# Side-chain changes in a nanobody designed against KorC

The target is KorC from Enterobacterales: MSKAKEQLARESAIAEGLNPNTLLPFSSGWERPAGEDMRIILRMAGFTGSMAANYAGVEARQIRRWVAGEPPATYAGWCLLVVAAGLGYIPQ

The starting nanobody (VHH) is: QLQLVESGGGLVQAGGSLRLSCTASGSTLFMGWFRQGPGKEREFVAVIVTASGRTYYVDSVKGRFTISRDNAKNTLYLQMNSLKSEDTAVYYCAAVKAGDPDELYWGKGTRVTVSS

Here is the predicted structure of the unmutated complex.
């Protein structure tokens, strides 16, 4: 998986409305994803809620709660979904 | 296999304009432009999402460059205005193919030289 592919995917997600601060490392100003950020990432990953749950090792209802923002996704859960969407590992 | 063919590069004076084109041989999810200046790594310039037409630009080109597509011709454009010497680079078209989201395809590049 090339660095350029991941960058183009990230810029595409930002073009769709992804908050770019959700792609910052945790210690460098990471902002928790809102529901729209989650929907963009799930769409780019090609995930249903159940596929995302299986991938992230959580219950399907947890994915629905993350999308509702109650609570927002954890950093670890978000990083996994970002990888699945082709945006690469958030550097730390 | 997706083929990308760029054209439109050349020599232009600072403050001038140039339009790059890139024709894709098949359907894409998103397309973009990267550039590589002398002694530098290849850097992102702009992207367009094929289905929505939404775009994003690196800060250094915002307001000067416009990315667009002609969907009927499967052709990507980069309109470059108010060119600066720092825009001198080989410009590469890049795309992710529809149905194959894990692979990035590249054109061979087109050279843009901005003289002072």
């Amino acid at each position: 998986m090339s660095k350029a592919k991941e960058q183009l995917a990230r810029e595409s997600a930002i073009a769709e409305g992804l908050n770019p601060n959700t792609l910052l490392p945790f210690s460098s100003g990471w902002e928790r994803p809102a529901g729209e950020d989650m929907r963009i990432i799930l769409r780019m990953a090609g995930f249903t809620g159940s596929m995302a749950a299986n991938y992230a090792g959580v219950e399907a209802r947890q994915i629905r709660r993350w999308v509702a923002g109650e609570p927002p996704a954890t950093y670890a859960g978000w990083c996994l979904l970002v990888v699945a969407a082709g945006l690469g590992y958030i550097p730390q | 296999q997706l083929q990308l063919v760029e054209s439109g590069g050349g020599l232009v004076q600072a403050g001038g304009s140039l339009r790059l084109s890139c024709t894709a041989s098949g359907s894409t999810l998103f397309m973009g432009w990267f550039r590589q200046g002398p002694g530098k790594e290849r850097e992102f310039v702009a992207v367009i999402v094929t289905a929505s037409g939404r775009t994003y630009y690196v800060d250094s080109v915002k307001g000067r460059f416009t990315i667009s597509r002609d969907n009927a011709k499967n052709t990507l454009y980069l309109q470059m205005n108010s060119l600066k010497s720092e825009d001198t680079a080989v410009y590469y078209c890049a795309a992710v193919k529809a149905g194959d989201p894990d692979e990035l395809y590249w054109g061979k590049g087109t050279r843009v030289t901005v003289s002072s």

The site is mainly one helical face of KorC, made up of A4, K5, Q7, L8, A9, E11, S12, A15 and E16, with M44 on a nearby helix. Leucine and alanines provide a nonpolar surface among charged and polar side chains. Numbering runs sequentially along each chain, not by an antibody scheme.

All structures here are predicted, and every statement about binding comes from scoring their interfaces, not from measurement. Each candidate is made from the best design so far, the incumbent, and compared with it.

1. R54S, in the nanobody's second binding loop (CDR2), is expected to enhance affinity. The starting design has no reliable placement on KorC, whereas this candidate docks with S54 against target A15 and hydrogen-bonded to target E16. A short hydroxyl side chain probably fits where a long arginine cannot, even with an acidic partner nearby. This candidate becomes the incumbent.

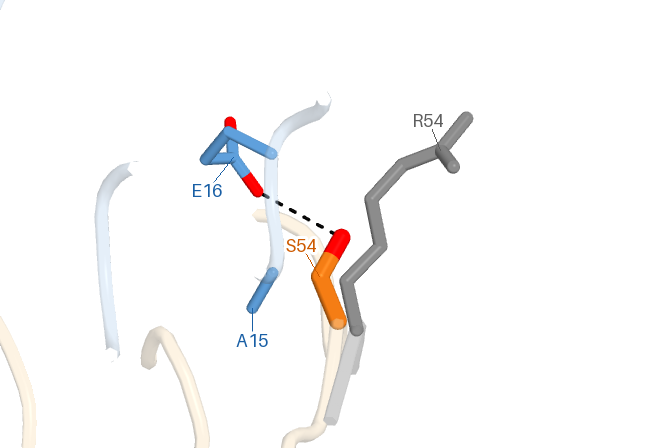
R54S is shown beside KorC A15 and E16, with the old side chain gray, the new one orange and target residues blue. Here and below, any dashes link polar atoms that lie close in one sampled model; some don't hold up in repeat predictions, and the text doesn't count them.

2. With S52Q/L104Y, computed binding goes down sharply. In the incumbent, S52 of CDR2 hydrogen-bonds to target E16, and L104 of the third loop (CDR3) rests against target A4 and K5. Both replacements are larger and may crowd the helix, but the candidate has no dependable pose, and neither change can be blamed alone.

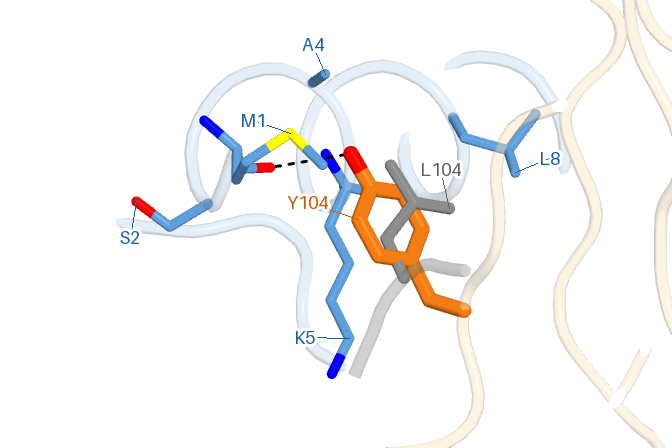
L104Y is shown with KorC M1, S2, A4, K5 and L8.

3. F30Q/V47S is predicted to be very harmful. F30, in the first loop (CDR1), covers target L8, A9 and S12, while V47, at the start of CDR2, meets L8, E11 and S12. With both made polar, the complex is no longer modelled with confidence, plausibly because nonpolar cover around L8 is lost.

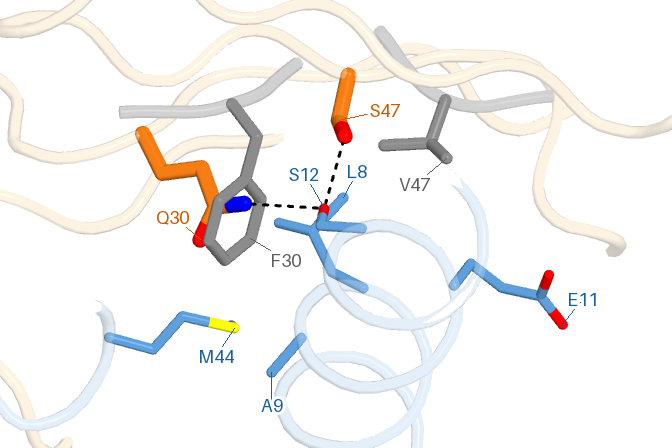
F30Q/V47S is shown with KorC L8, A9, E11, S12 and M44.

4. L104E alone greatly reduces predicted binding. The leucine lies against target A4 and K5, and the glutamate variant finds no convincing placement. A nearby lysine might seem to invite an acid, but the position probably needs nonpolar contact with the alanine methyl group and the hydrocarbon stem of the lysine.

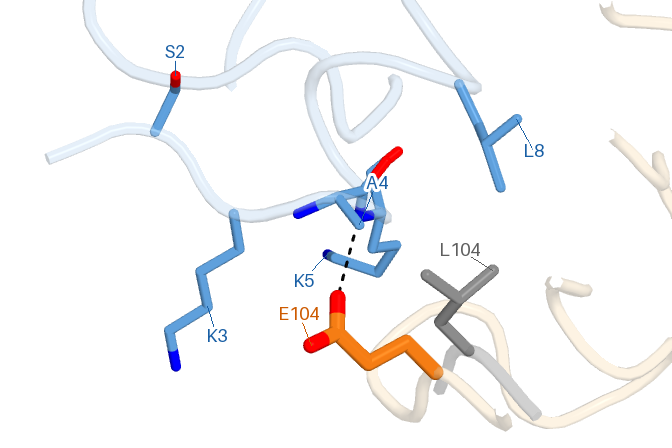
L104E is shown with KorC S2, K3, A4, K5 and L8.

5. F30M/L104D is far inferior by the score. It replaces both the ring over target L8, A9 and S12 and the leucine beside A4 and K5, leaving the docking uncertain. Candidate 4 suggests that an acid at 104 could suffice to explain this, so little can be concluded about methionine at 30.

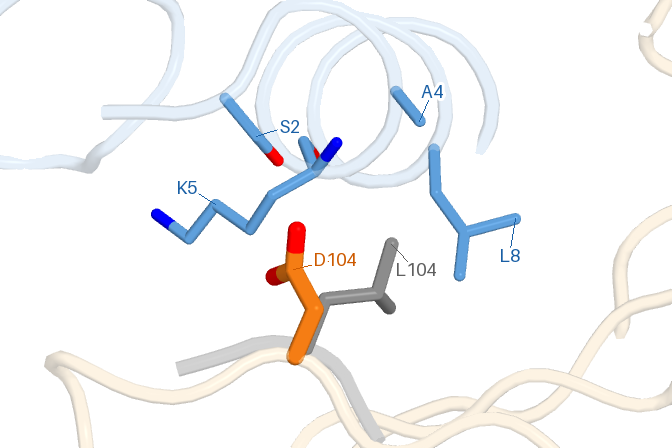
L104D is overlaid on the incumbent's pose beside KorC S2, A4, K5 and L8.

6. Y56G/D102Q greatly improves predicted binding. Y56, at the end of CDR2, lies across target E11, I14 and A15, whereas glycine only grazes A15. In CDR3, D102 merely brushes target M1 and K5, while Q102 hydrogen-bonds to the backbone of target V83 and A84. Elsewhere, binder F30 gains contact with target M44, and binder P101 loses its backbone hydrogen bond to K5. Removing the ring may let the helix settle better, and the amide may add useful bonds, but this pair does not separate the two effects. Both changes are carried forward.

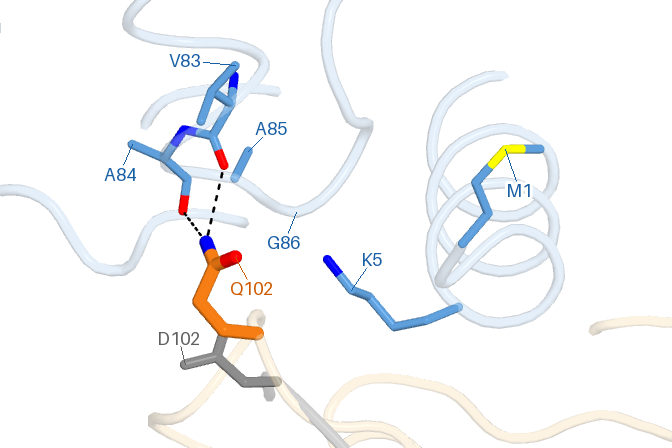
D102Q is shown with KorC M1, K5 and V83 through G86.

7. Computed binding goes up with K97S/E103N, both in CDR3. Position 97 has no persistent target contact before or after, and either residue at 103 only skims target K5. However, binder V96 now packs against K5 and P101 regains its backbone hydrogen bond there, while F30 loses target M44 and Q102 loses its bond to target A84. The benefit may be indirect, through a shift in the loop. The incumbent takes on both changes.

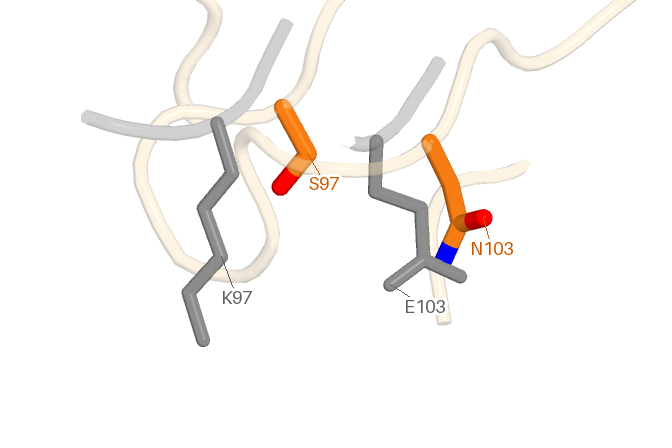
K97S/E103N is shown, with no KorC residue near enough to draw.

8. S54Y is expected to reduce affinity. Tyrosine lies against target A15 and E16 but lacks the hydrogen bond that serine makes to E16. Both side chains carry a hydroxyl, but the ring probably holds it too far out to serve the same partner.

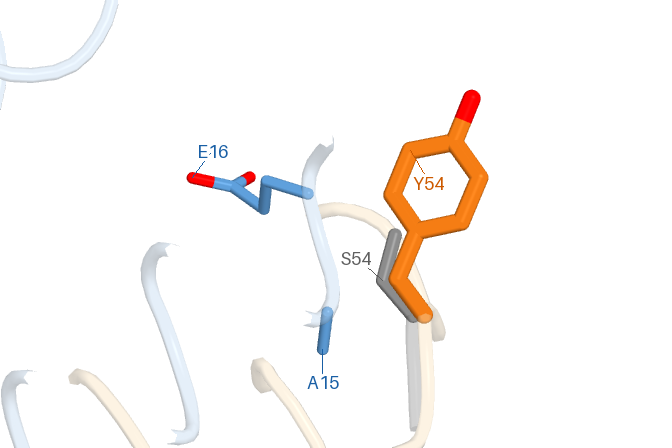
S54Y is shown with KorC A15 and E16.

9. Predicted binding is much reduced by V47N/L104D, and no trustworthy pose emerges. Polar groups replace the valine against target L8, E11 and S12 and the leucine against A4 and K5. Burying such groups costs favorable interactions with water, which may be the difficulty at either position.

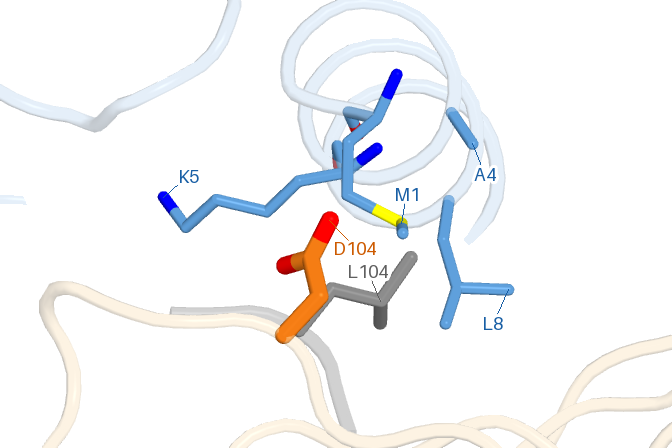
L104D is overlaid on the incumbent's pose beside KorC M1, A4, K5 and L8.

10. The CDR2 pair V49W/S52L is far inferior by the score. Tryptophan keeps the valine's contacts with target S12 and E16 and also reaches I40, R43 and M44, and binder F30 regains M44. Leucine at 52 touches target E16 and R43 but cannot make serine's hydrogen bond to E16. Broader contact need not mean better fit: the added bulk may enclose the carboxylate while depriving it of a partner.

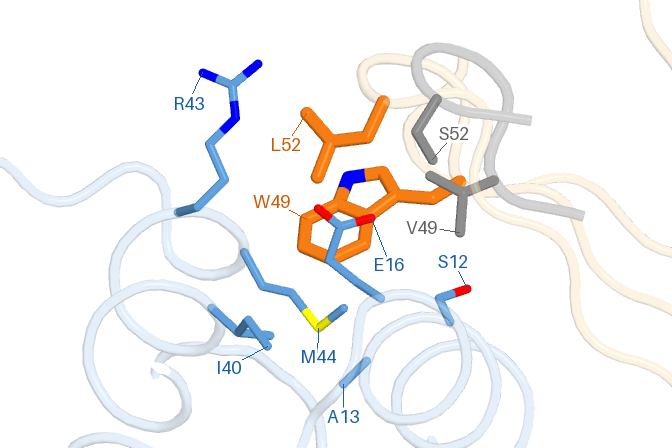
V49W/S52L is shown with KorC S12, A13, E16, I40, R43 and M44.

11. S52R leaves predicted binding essentially unchanged. In place of serine's hydrogen bond, arginine packs against target E16 and forms a salt bridge with it, but also brings positive charge close to target R43. Attraction and repulsion may roughly cancel. The incumbent keeps S52.

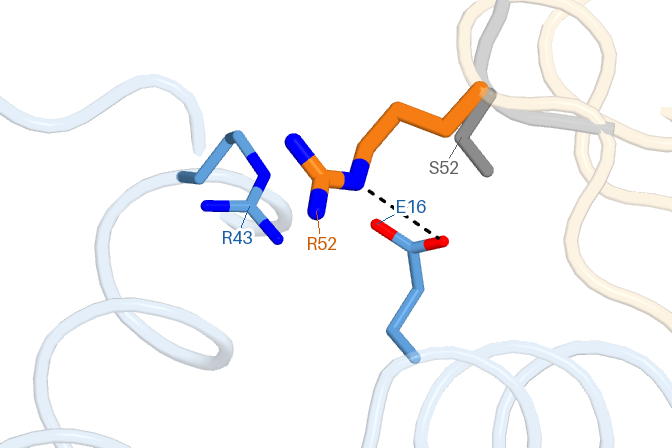
S52R is shown with KorC E16 and R43.

12. F30Y/V49I is predicted to be harmful. Tyrosine meets target L8, A9 and S12 just as phenylalanine does, and isoleucine retains the valine's contacts with S12 and E16. The contacts therefore do not explain the loss, although an extra hydroxyl or an extra carbon could disturb a close fit.

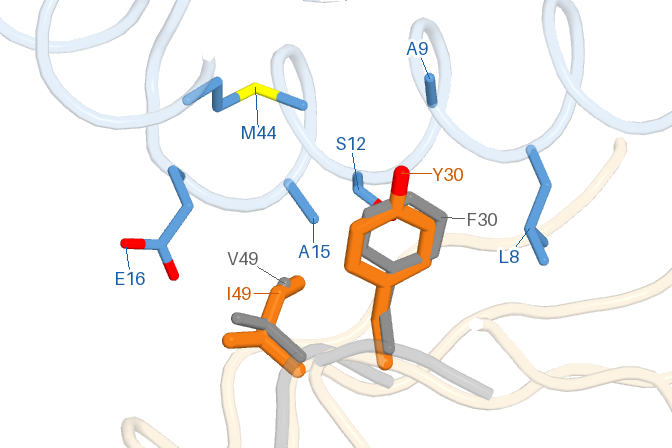
F30Y/V49I is shown with KorC L8, A9, S12, A15, E16 and M44.

13. F30D is predicted to be harmless, scoring about level with the incumbent. The ring's packing against target L8, A9 and S12 gives way to a hydrogen bond with S12, which may compensate. An aromatic residue is thus apparently dispensable here, which points suspicion toward the other changes in candidates 3 and 5. F30 is retained.

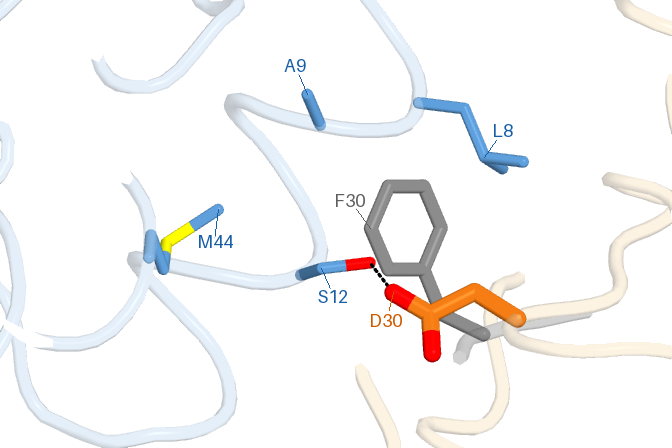
F30D is shown with KorC L8, A9, S12 and M44.

14. With V47G, computed binding goes down steeply. Valine fits against target L8, E11 and S12, whereas glycine scarcely reaches L8. Binder F44 also loses contact with L8, and the backbone bond from binder P101 to target K5 disappears. This single change suggests that V47 helps seat the helix for other parts of the interface.

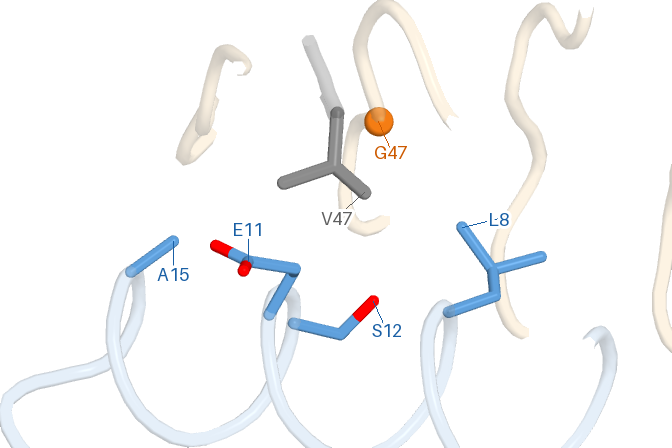
V47G is shown with KorC L8, E11, S12 and A15.

15. V47Y/L104E is expected to reduce affinity greatly. A large ring replaces the valine beside target L8, E11 and S12, an acid replaces the leucine beside A4 and K5, and the nanobody can no longer be placed reliably. Since L104E alone has that effect in candidate 4, tyrosine at 47 cannot be judged separately.

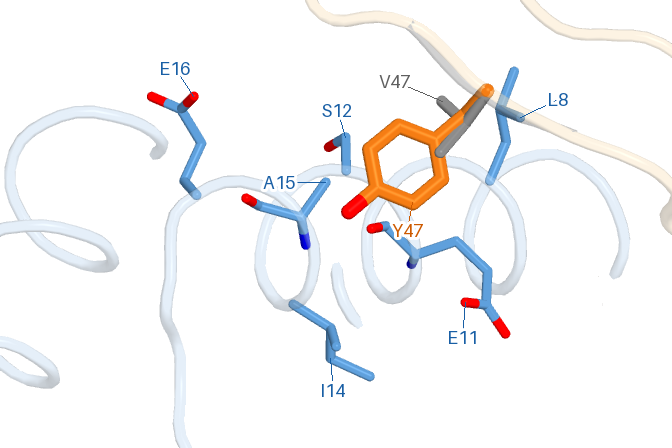
V47Y is overlaid on the incumbent's pose beside KorC L8, E11, S12, I14, A15 and E16.

16. F30Y/G56Y strongly reduces predicted binding. Y30 keeps the contacts with target L8, A9 and S12, and Y56 again spans E11, I14 and A15, where glycine hardly touches the helix. The result agrees with candidate 6 in suggesting that a ring at 56 is a burden, but F30Y also appears in the inferior candidate 12 and may contribute.

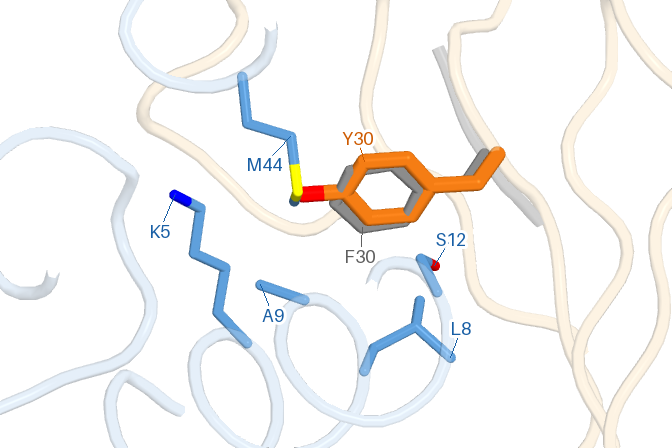
F30Y is shown with KorC K5, L8, A9, S12 and M44.

17. After Q102E, computed binding stays about the same. In this incumbent, glutamine makes only glancing contact with target K5, and glutamate does little more with M1 and K5. The position appears too peripheral for the added charge to matter, and Q102 stays.

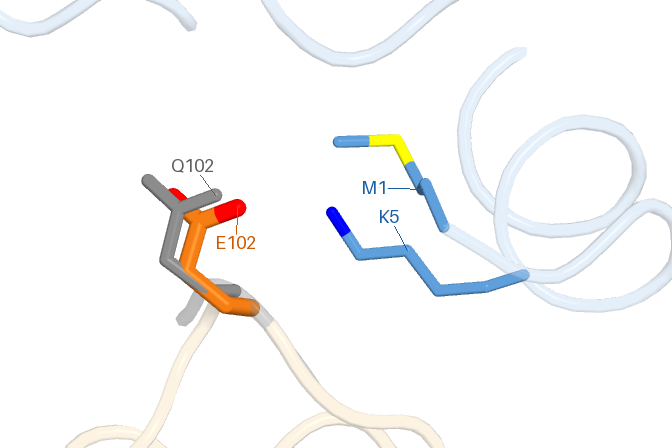
Q102E is shown with KorC M1 and K5.

The best design overall is candidate 7, which carries R54S/Y56G/K97S/D102Q/E103N. It is far superior to the start by the score, and its interface is predicted with confidence.

Its sequence is: QLQLVESGGGLVQAGGSLRLSCTASGSTLFMGWFRQGPGKEREFVAVIVTASGSTGYVDSVKGRFTISRDNAKNTLYLQMNSLKSEDTAVYYCAAVSAGDPQNLYWGKGTRVTVSS

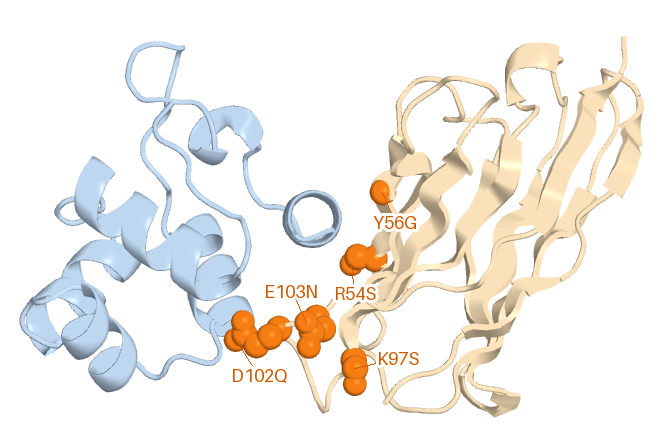
The whole final complex is shown with KorC pale blue, the nanobody pale orange and the side chains that differ from the start as orange spheres.

Against KorC, the predictions favor nonpolar cover along the helix, with hydrogen-bond donors at its E16 end. Binder F30, F34, F44 and V47 surround target L8, while F34, L104 and W106 meet target A4. Target K5 is held by binder V96, L104 and the P101 backbone. The clearest preferences are for valine at 47 and leucine at 104: removing the first side chain or making the second acidic carries a large predicted cost. Position 30 is more permissive, accepting aspartate, although both candidates with tyrosine there score worse.

Near target A15 and E16, the predictions favor a compact valine at binder position 49, a small donor such as serine at 54, and serine or arginine at 52. Glycine at 56, glutamine at 102, serine at 97 and asparagine at 103 are favored only on the evidence of paired changes, and 102 also accepts glutamate. Bulky residues at 54, tyrosine at 56 and large nonpolar residues together at 49 and 52 are best avoided, even when they touch more of the target.